Biochemist: The target is the ATP synthase F1 subunit delta from Ezakiella.

Target sequence: MAKIANVYANSLFELAKEQDKIDVCKQAYDDFIEIYRAENLKNIFSNPIIDDKDKIELIDKICESQERIFKNFLKVLVRKGRENHIEECYTEFSNIVSQEKNEVTVEIKAAKKLSDEQINQIVGGIEKSMGKKVVVKETIDPNLLMGFDVLVDGELLDLSLDATFERLRKKLKKIEVKL

Starting binder sequence: SREEAARRFDEYAREFRRALKEPPTPRVYFTALEDLIVVRVLSRKIGTPETRAIAEEFSRLFARKLNQ

Folding the sequences together gives this model.
Amino acid sequence: MAKIANVYANSLFELAKEQDKIDVCKQAYDDFIEIYRAENLKNIFSNPIIDDKDKIELIDKICESQERIFKNFLKVLVRKGRENHIEECYTEFSNIVSQEKNEVTVEIKAAKKLSDEQINQIVGGIEKSMGKKVVVKETIDPNLLMGFDVLVDGELLDLSLDATFERLRKKLKKIEVKL
Amino acid sequence: SREEAARRFDEYAREFRRALKEPPTPRVYFTALEDLIVVRVLSRKIGTPETRAIAEEFSRLFARKLNQ
Repeated sequence: MAKIANVYANSLFELAKEQDKIDVCKQAYDDFIEIYRAENLKNIFSNPIIDDKDKIELIDKICESQERIFKNFLKVLVRKGRENHIEECYTEFSNIVSQEKNEVTVEIKAAKKLSDEQINQIVGGIEKSMGKKVVVKETIDPNLLMGFDVLVDGELLDLSLDATFERLRKKLKKIEVKL
Repeated sequence: SREEAARRFDEYAREFRRALKEPPTPRVYFTALEDLIVVRVLSRKIGTPETRAIAEEFSRLFARKLNQ
């Protein structure tokens, strides 16, 4: 099952790459997945009373303004009876896009908004350590007691891996203790 | 675009109301469901209290028609 999703995700990626539309297709898939989850489209697509024509009609309405490569990809999944793999294909496609860009997504969760300098120190340390470009997302979580959490592609970063991160962690702790 | 989302919202709202007036067949229910989904999606993009209220009202109307 994962192998099938990977085949379709690679096909989408190669077509998008040929036409210089990787970013547009990734954005389209991101937007579609948000709707797919919010409206429980999995339940609609899995309903045996709803035929392929009805599923394609729904895709046309939801994706009316989306990139045609992506819209056609969804229709192919439906015509091949693979619409149950939409989320798996999304995960695989997203991973392929990230590898192509040599990027990693870094989420910084903090109790208070960090300064640009603090963000740059964290980002710079991660870029140096991993040899990858960082796409940063900051989240303010008032329930954090002290400091910050850094997630790299959704996994919590072990800040003991690099002295730069330890110095930054200590500096931030000092700032919060000085009330 | 915000303007395009508003135009599409009005279009699908009209289509949903039209579908509700038709006799209740499986095709009519599915057409209404499709239009409702689009209305809800667009109400979240537009984000105004007015569009949210319409989407909520349409959800209630659809549930009522489904029980006929």

All structures and binding outcomes here are computed, and none is measured.

Do Arg27Gln and Arg44Gln together cost the binder any predicted binding?

Structural biologist: Yes, a great deal. In the starting design, both sit on the binder's second helix, where Arg27 forms salt bridges with the target's Asp54 and Glu57, and Arg44 with its Glu39. The variant cannot be placed reliably on the target. Losing positive charge opposite these acids is a plausible cause, though the two mutations cannot be separated. The starting sequence remains our working design.

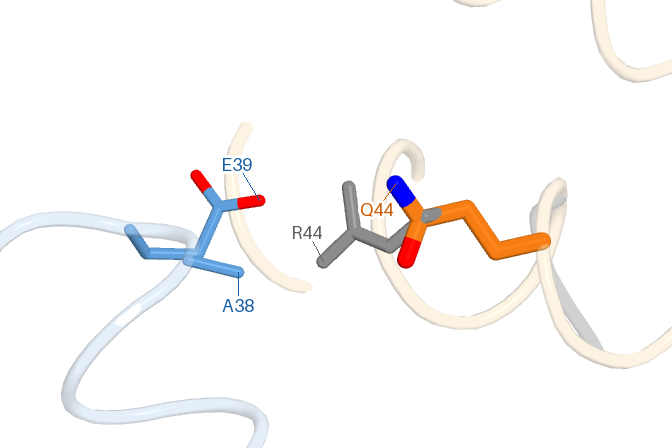
Arg44Gln near target Ala38 and Glu39, with the variant overlaid on the earlier pose, the old side chain gray, the new one orange and target residues blue. Here and below, any dashes link polar atoms that lie close in one sampled model; some don't hold up in repeat predictions, and the text doesn't count them.

Biochemist: Do Glu11Arg and Phe30Trp make it a weaker binder?

Structural biologist: No, it is predicted to be stronger. On the first helix, Glu11 has no lasting contact, whereas Arg11 pairs with the target's Glu64. On the second, Trp30 keeps phenylalanine's contacts with target Ile50 and Asp54 and also reaches target Ile44. Either the complementary charge or the larger ring could help. Both enter the working design.

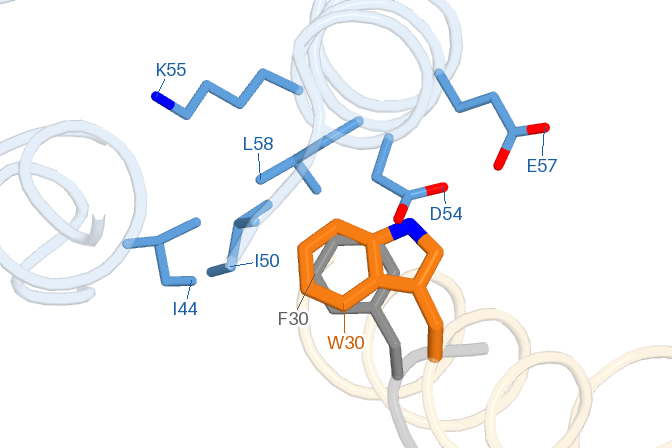
Phe30Trp beside target Ile44, Ile50, Asp54 and Leu58.

Biochemist: Does the Glu34Lys variant hold the target more tightly?

Structural biologist: Seemingly not; its modelled grip stays similar. The binder's Glu34, on the second helix, pairs with target Lys61 but lies close to the like-charged Glu57. Lysine bridges to target Asp54 and Glu57 instead, while binder Arg27 loses Glu57 and binder Glu15 picks up Lys61. These exchanges may cancel out. We keep glutamate.

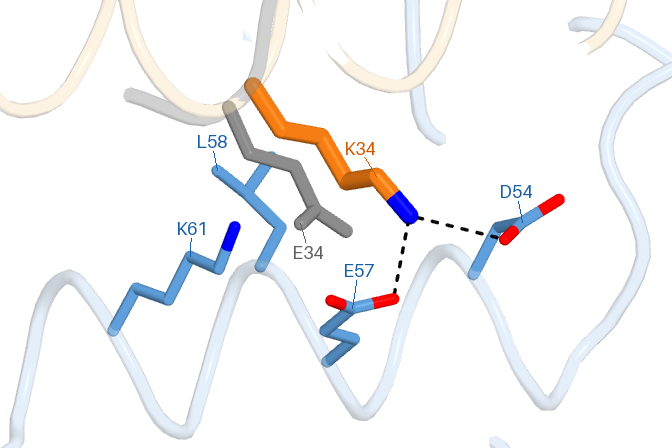
Glu34Lys among target Asp54, Glu57, Leu58 and Lys61.

Biochemist: Will the target be bound less tightly after Glu34Gln and Ile46Leu?

Structural biologist: No, more tightly, by prediction. Gln34 hydrogen-bonds to both Glu57 and Lys61 of the target; an amide can donate to one and accept from the other without repelling either. Binder Trp30 also gains a hydrogen bond to target Asp54. Neither residue at binder position 46 makes steady contact, so glutamine is the likelier contributor, though this step doesn't isolate it. We carry both forward.

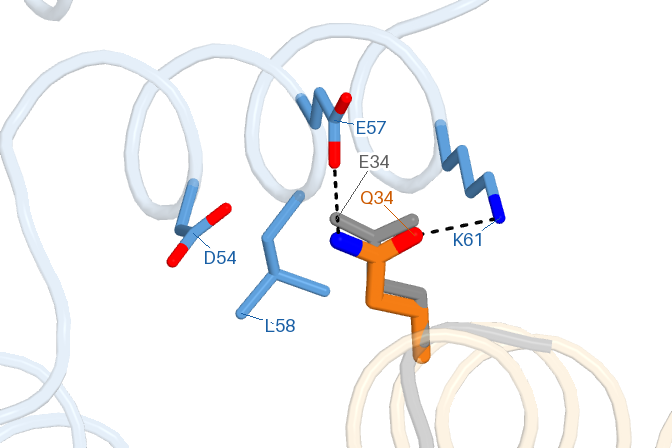
Glu34Gln with target Glu57, Leu58 and Lys61.

Biochemist: Is binding enhanced by Trp30Asn with Gln34Lys?

Structural biologist: No, predicted binding is diminished. Asn30 still hydrogen-bonds to target Asp54 but gives up the ring's contacts with Ile44, Ile50 and Leu58. Lys34 trades glutamine's hydrogen bonds for salt bridges to target Asp54 and Glu57, and binder Arg27 loses both those partners. The new charge pairs thus seem only to replace old ones, while hydrophobic contact shrinks. Neither mutation stays.

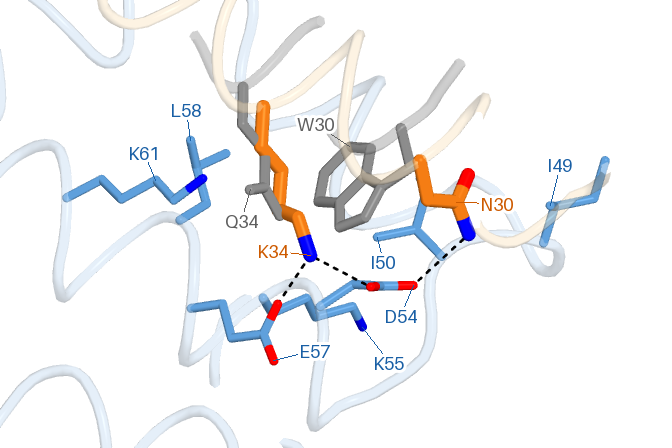
Gln34Lys and Trp30Asn near target Ile50, Asp54, Glu57, Leu58 and Lys61.

Biochemist: Does going back with Trp30Phe and Gln34Glu cost us anything?

Structural biologist: Yes, some computed binding is lost. Phe30 no longer reaches target Leu58 or hydrogen-bonds to Asp54. Glu34 regains its salt bridge to target Lys61, but also its unfavorable closeness to Glu57. That supports keeping tryptophan and glutamine as a pair, without telling us which matters more.

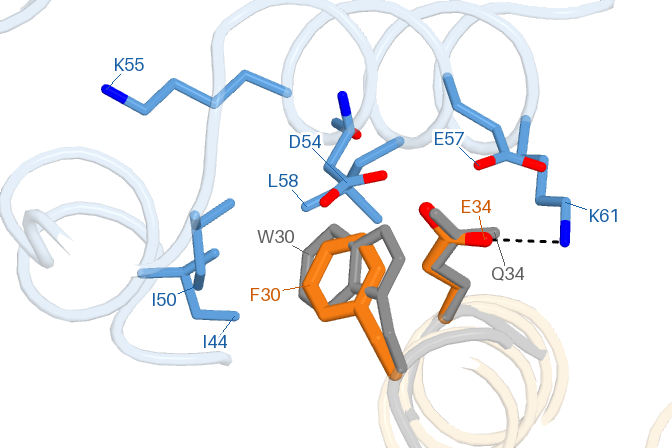
Gln34Glu and Trp30Phe near target Ile44, Ile50, Asp54, Glu57, Leu58 and Lys61.

Biochemist: Do Arg8Lys and Gln34Met weaken the binder?

Structural biologist: Yes, it is predicted to be much weaker. Arg8, on the first helix, lies against target Glu64, forms a salt bridge with it and hydrogen-bonds to the backbone of Lys61. Lysine keeps the charge but makes only a hydrogen bond to target Ser65. Met34 rests against target Glu57, Leu58 and Lys61 without glutamine's hydrogen bonds. Either loss could matter, and both mutations are dropped.

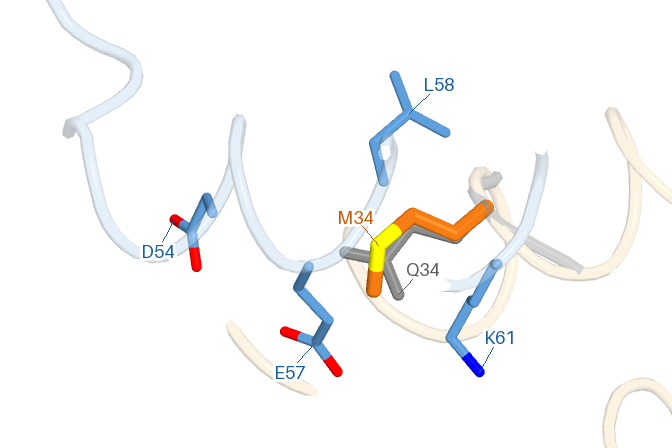
Gln34Met beside target Glu57, Leu58 and Lys61.

Biochemist: Does Arg8Gln alone give a tighter hold?

Structural biologist: Seemingly not; the modelled grip loosens greatly. Like lysine, glutamine bonds to target Ser65 in place of Glu64 and the Lys61 backbone, and binder Trp30 loses its hydrogen bond to target Asp54. This step isolates position 8, suggesting that arginine's long reach and charged, hydrogen-bonding guanidinium group are important. Arg8 stays.

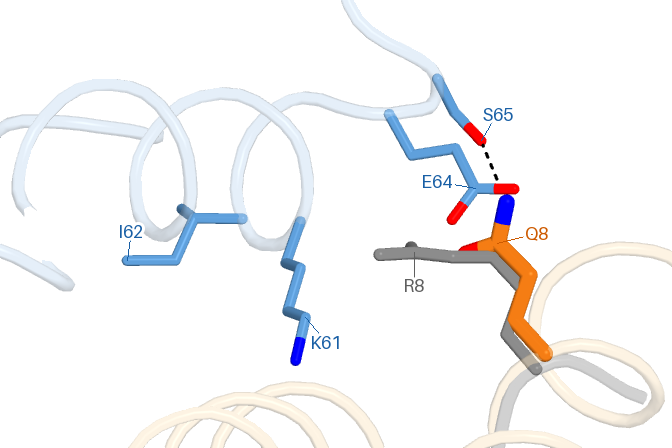
Arg8Gln near target Lys61, Glu64 and Ser65.

Biochemist: Will the target be bound less tightly after Ile37Thr?

Structural biologist: Yes, less tightly in the prediction. Ile37, on the second helix, nestles against target Glu39, Leu58 and Ile62. The smaller, more polar threonine loses Ile62, which suggests this spot prefers a fuller hydrophobic side chain. We retain isoleucine.

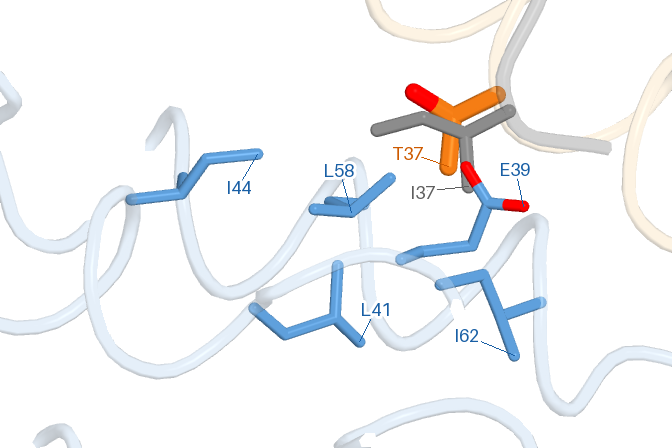
Ile37Thr among target Glu39, Leu58 and Ile62.

Biochemist: Do Tyr12Asn and Arg27Tyr enhance binding?

Structural biologist: No, computed binding is greatly diminished. Tyr12, on the first helix, leans on target Lys61 and hydrogen-bonds to Glu64; asparagine offers only a hydrogen bond to Lys61. Tyr27 has no steady contact to replace arginine's salt bridges with target Asp54 and Glu57. Binder Trp30 and Gln34 also lose their hydrogen bonds, so the disruption seems to spread. The working design stands.

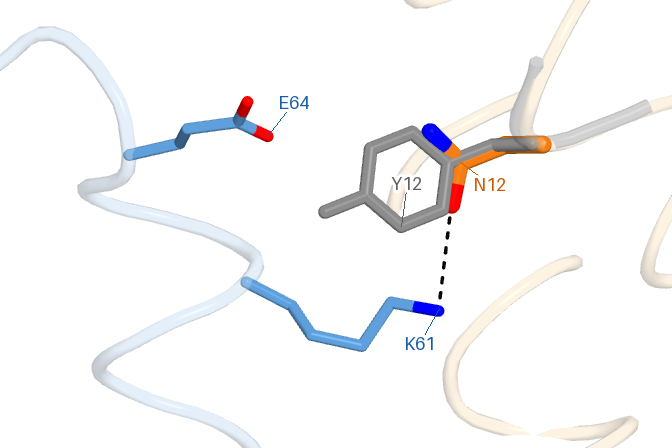
Tyr12Asn beside target Lys61 and Glu64.

Biochemist: Does Val41Ala cost us anything?

Structural biologist: No, it gains a great deal of predicted binding. At this second-helix position, valine and alanine both touch target Ile35. The differences lie elsewhere: binder Val38 now meets target Ile62, and binder Arg44 adds a salt bridge to the target's Glu34, although Trp30 loses its hydrogen bond to target Asp54. Perhaps the smaller side chain lets the helix settle more snugly. Ala41 joins the working design.

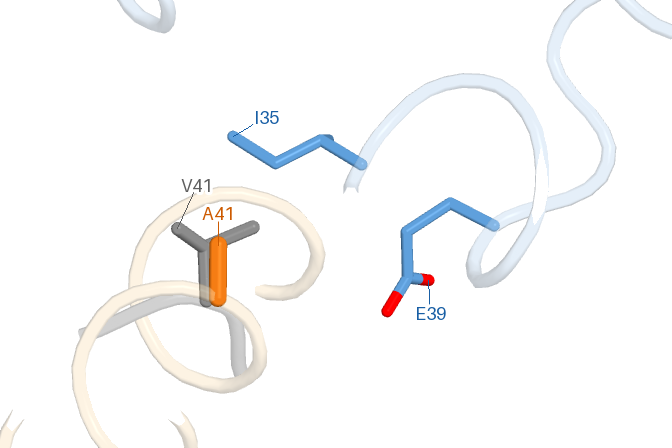
Val41Ala near target Ile35 and Glu39.

Biochemist: Does Gln34Pro make it a weaker binder?

Structural biologist: Yes, far weaker by prediction. Proline touches only target Leu58, losing the hydrogen bonds to Glu57 and Lys61. Binder Trp30 and Ile37 both lose Leu58, and binder Arg44 loses target Glu34. Proline lacks the backbone NH that a helix uses, so it may distort the whole binding face. Glutamine stays.

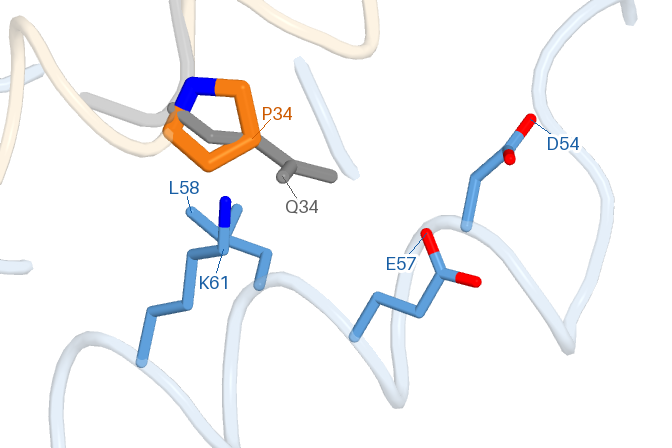
Gln34Pro near target Glu57, Leu58 and Lys61.

Biochemist: Does the variant with Tyr12Gln and Arg40Ala hold on more tightly?

Structural biologist: Seemingly not; its computed grip loosens sharply. Gln12 only grazes target Lys61 and loses tyrosine's bond to Glu64. On the second helix, Arg40 lies along target Glu39 and pairs with its charge, whereas alanine hardly reaches it. Binder Arg44 also loses target Glu34. With both helices affected, neither mutation can be singled out, and we keep neither.

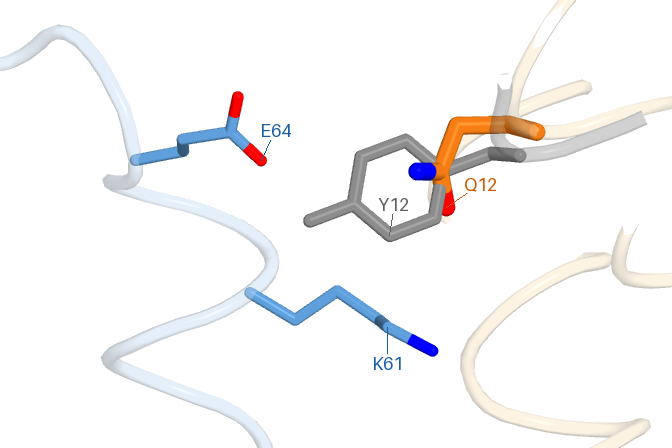
Tyr12Gln beside target Lys61 and Glu64.

Biochemist: Will the target be bound less tightly after Glu4Tyr?

Structural biologist: No, about equally tightly in the prediction. Glu4, early in the first helix, just brushes target Ser65, and tyrosine finds no stable partner. Binder Gln34 loses its hydrogen bond to target Lys61 but settles against Glu57. Position 4 appears peripheral, and we leave it as glutamate.

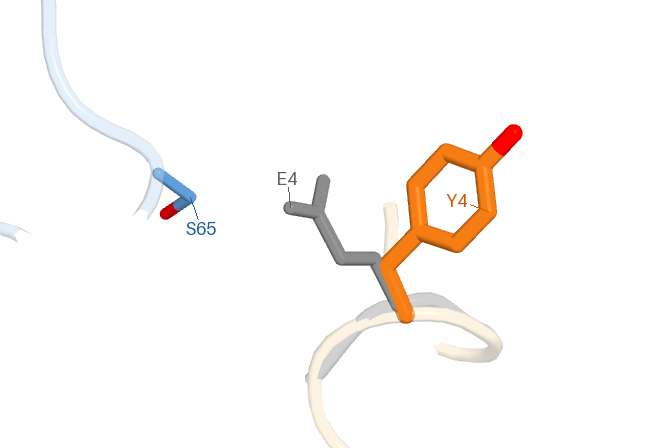
Glu4Tyr near target Ser65.

Biochemist: Is binding enhanced by Tyr12Phe with Trp30Arg?

Structural biologist: No, modelled binding is diminished. Phe12 still leans on target Lys61 but has no hydroxyl for Glu64. Arg30 gains a salt bridge to target Asp54 while abandoning Ile44, Ile50 and Leu58, and binder Arg27 loses its own salt bridges. The arginines may compete for the same acidic patch. Neither mutation is adopted.

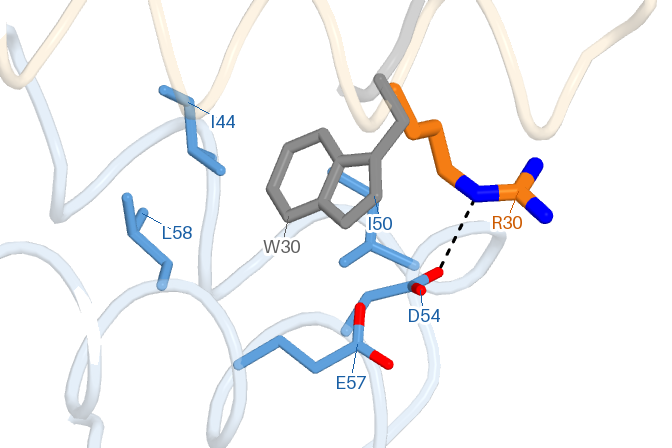
Trp30Arg near target Ile44, Ile50, Asp54 and Leu58.

Biochemist: Do Arg8Glu and Arg44Lys cost us binding?

Structural biologist: Yes, the predicted loss is large, and no reliable binding arrangement emerges. Glu8 would put a negative charge where arginine pairs with target Glu64. Lys44 keeps its charge, but we can't tell whether it would preserve arginine's bridges to target Glu34 and Glu39. Given the Arg8Gln result, position 8 alone might explain this. Both arginines stay.

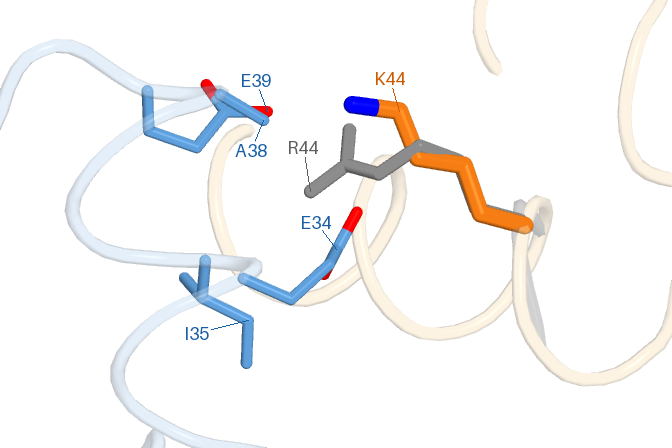
Arg44Lys near target Glu34 and Glu39, with the variant overlaid on the earlier pose.

Biochemist: Do Trp30Arg and Arg40Ala make a weaker binder?

Structural biologist: Yes, it is expected to be much weaker. Arg30 again trades hydrophobic contacts for a salt bridge to target Asp54, and Ala40 gives up the bridge to target Glu39. Binder Ile37 and Val38 lose target Ile62, and binder Arg44 loses target Glu34. The drop exceeds that for Trp30Arg with Tyr12Phe, hinting that Arg40 matters. We keep neither.

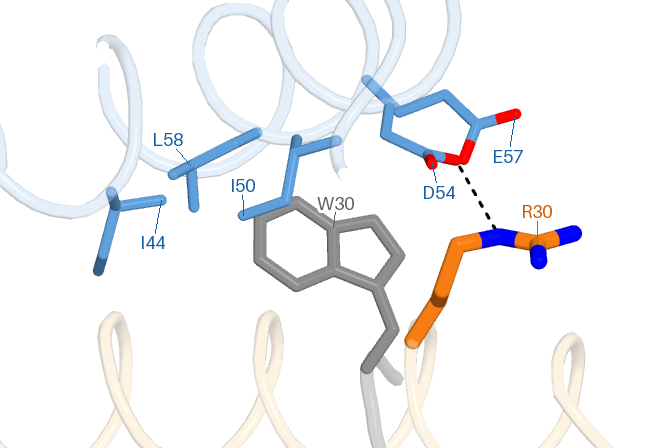
Trp30Arg beside target Ile44, Ile50, Asp54 and Leu58.

Biochemist: Does the variant with Trp30Phe and Arg40Lys hold on more tightly?

Structural biologist: Seemingly not; the predicted grip is far looser. Phe30 loses target Leu58, and binder Arg44 loses target Glu34, but Lys40 keeps the salt bridge to target Glu39. These modest contact changes don't fully explain so large a drop. The working design is unchanged.

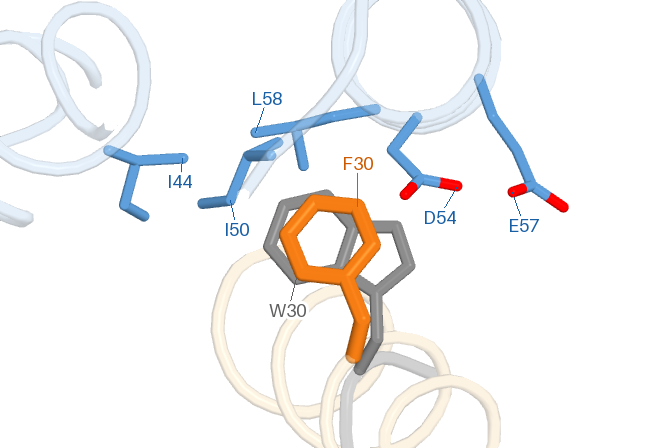
Trp30Phe near target Ile44, Ile50, Asp54 and Leu58.

Biochemist: Which design is best overall?

Structural biologist: The one carrying Glu11Arg, Phe30Trp, Glu34Gln, Val41Ala and Ile46Leu. It is predicted to bind far better than the start, with a confidently modelled interface.

Final sequence: SREEAARRFDRYAREFRRALKEPPTPRVYWTALQDLIVVRALSRKLGTPETRAIAEEFSRLFARKLNQ

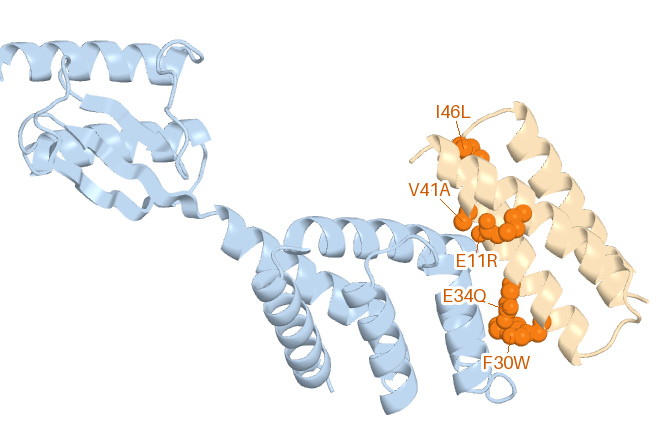
The whole final complex, with the target pale blue, the binder pale orange and side chains that differ from the start as orange spheres.

Biochemist: What does this target want from a binder?

Structural biologist: The predictions favor arginines facing its acids: binder positions 8 and 11 at target Glu64, 27 at Asp54 and Glu57, 40 at Glu39, and 44 at Glu34 and Glu39. Of these, only Arg8 is tested alone.

They also favor tryptophan at binder position 30 and isoleucine at 37 over the hydrophobic surface around target Leu58, with a small alanine at 41 against target Ile35. Around target Lys61, the preferred design uses neutral, hydrogen-bonding Gln34 and aromatic Tyr12, supported by Asp35 and Val38.

The predictions argue against proline at binder position 34, threonine at 37 and removing Arg8. From paired mutations, they also caution against assuming lysine can stand in for arginine, or trading the ring at position 30 for a salt bridge that costs Arg27 its partners.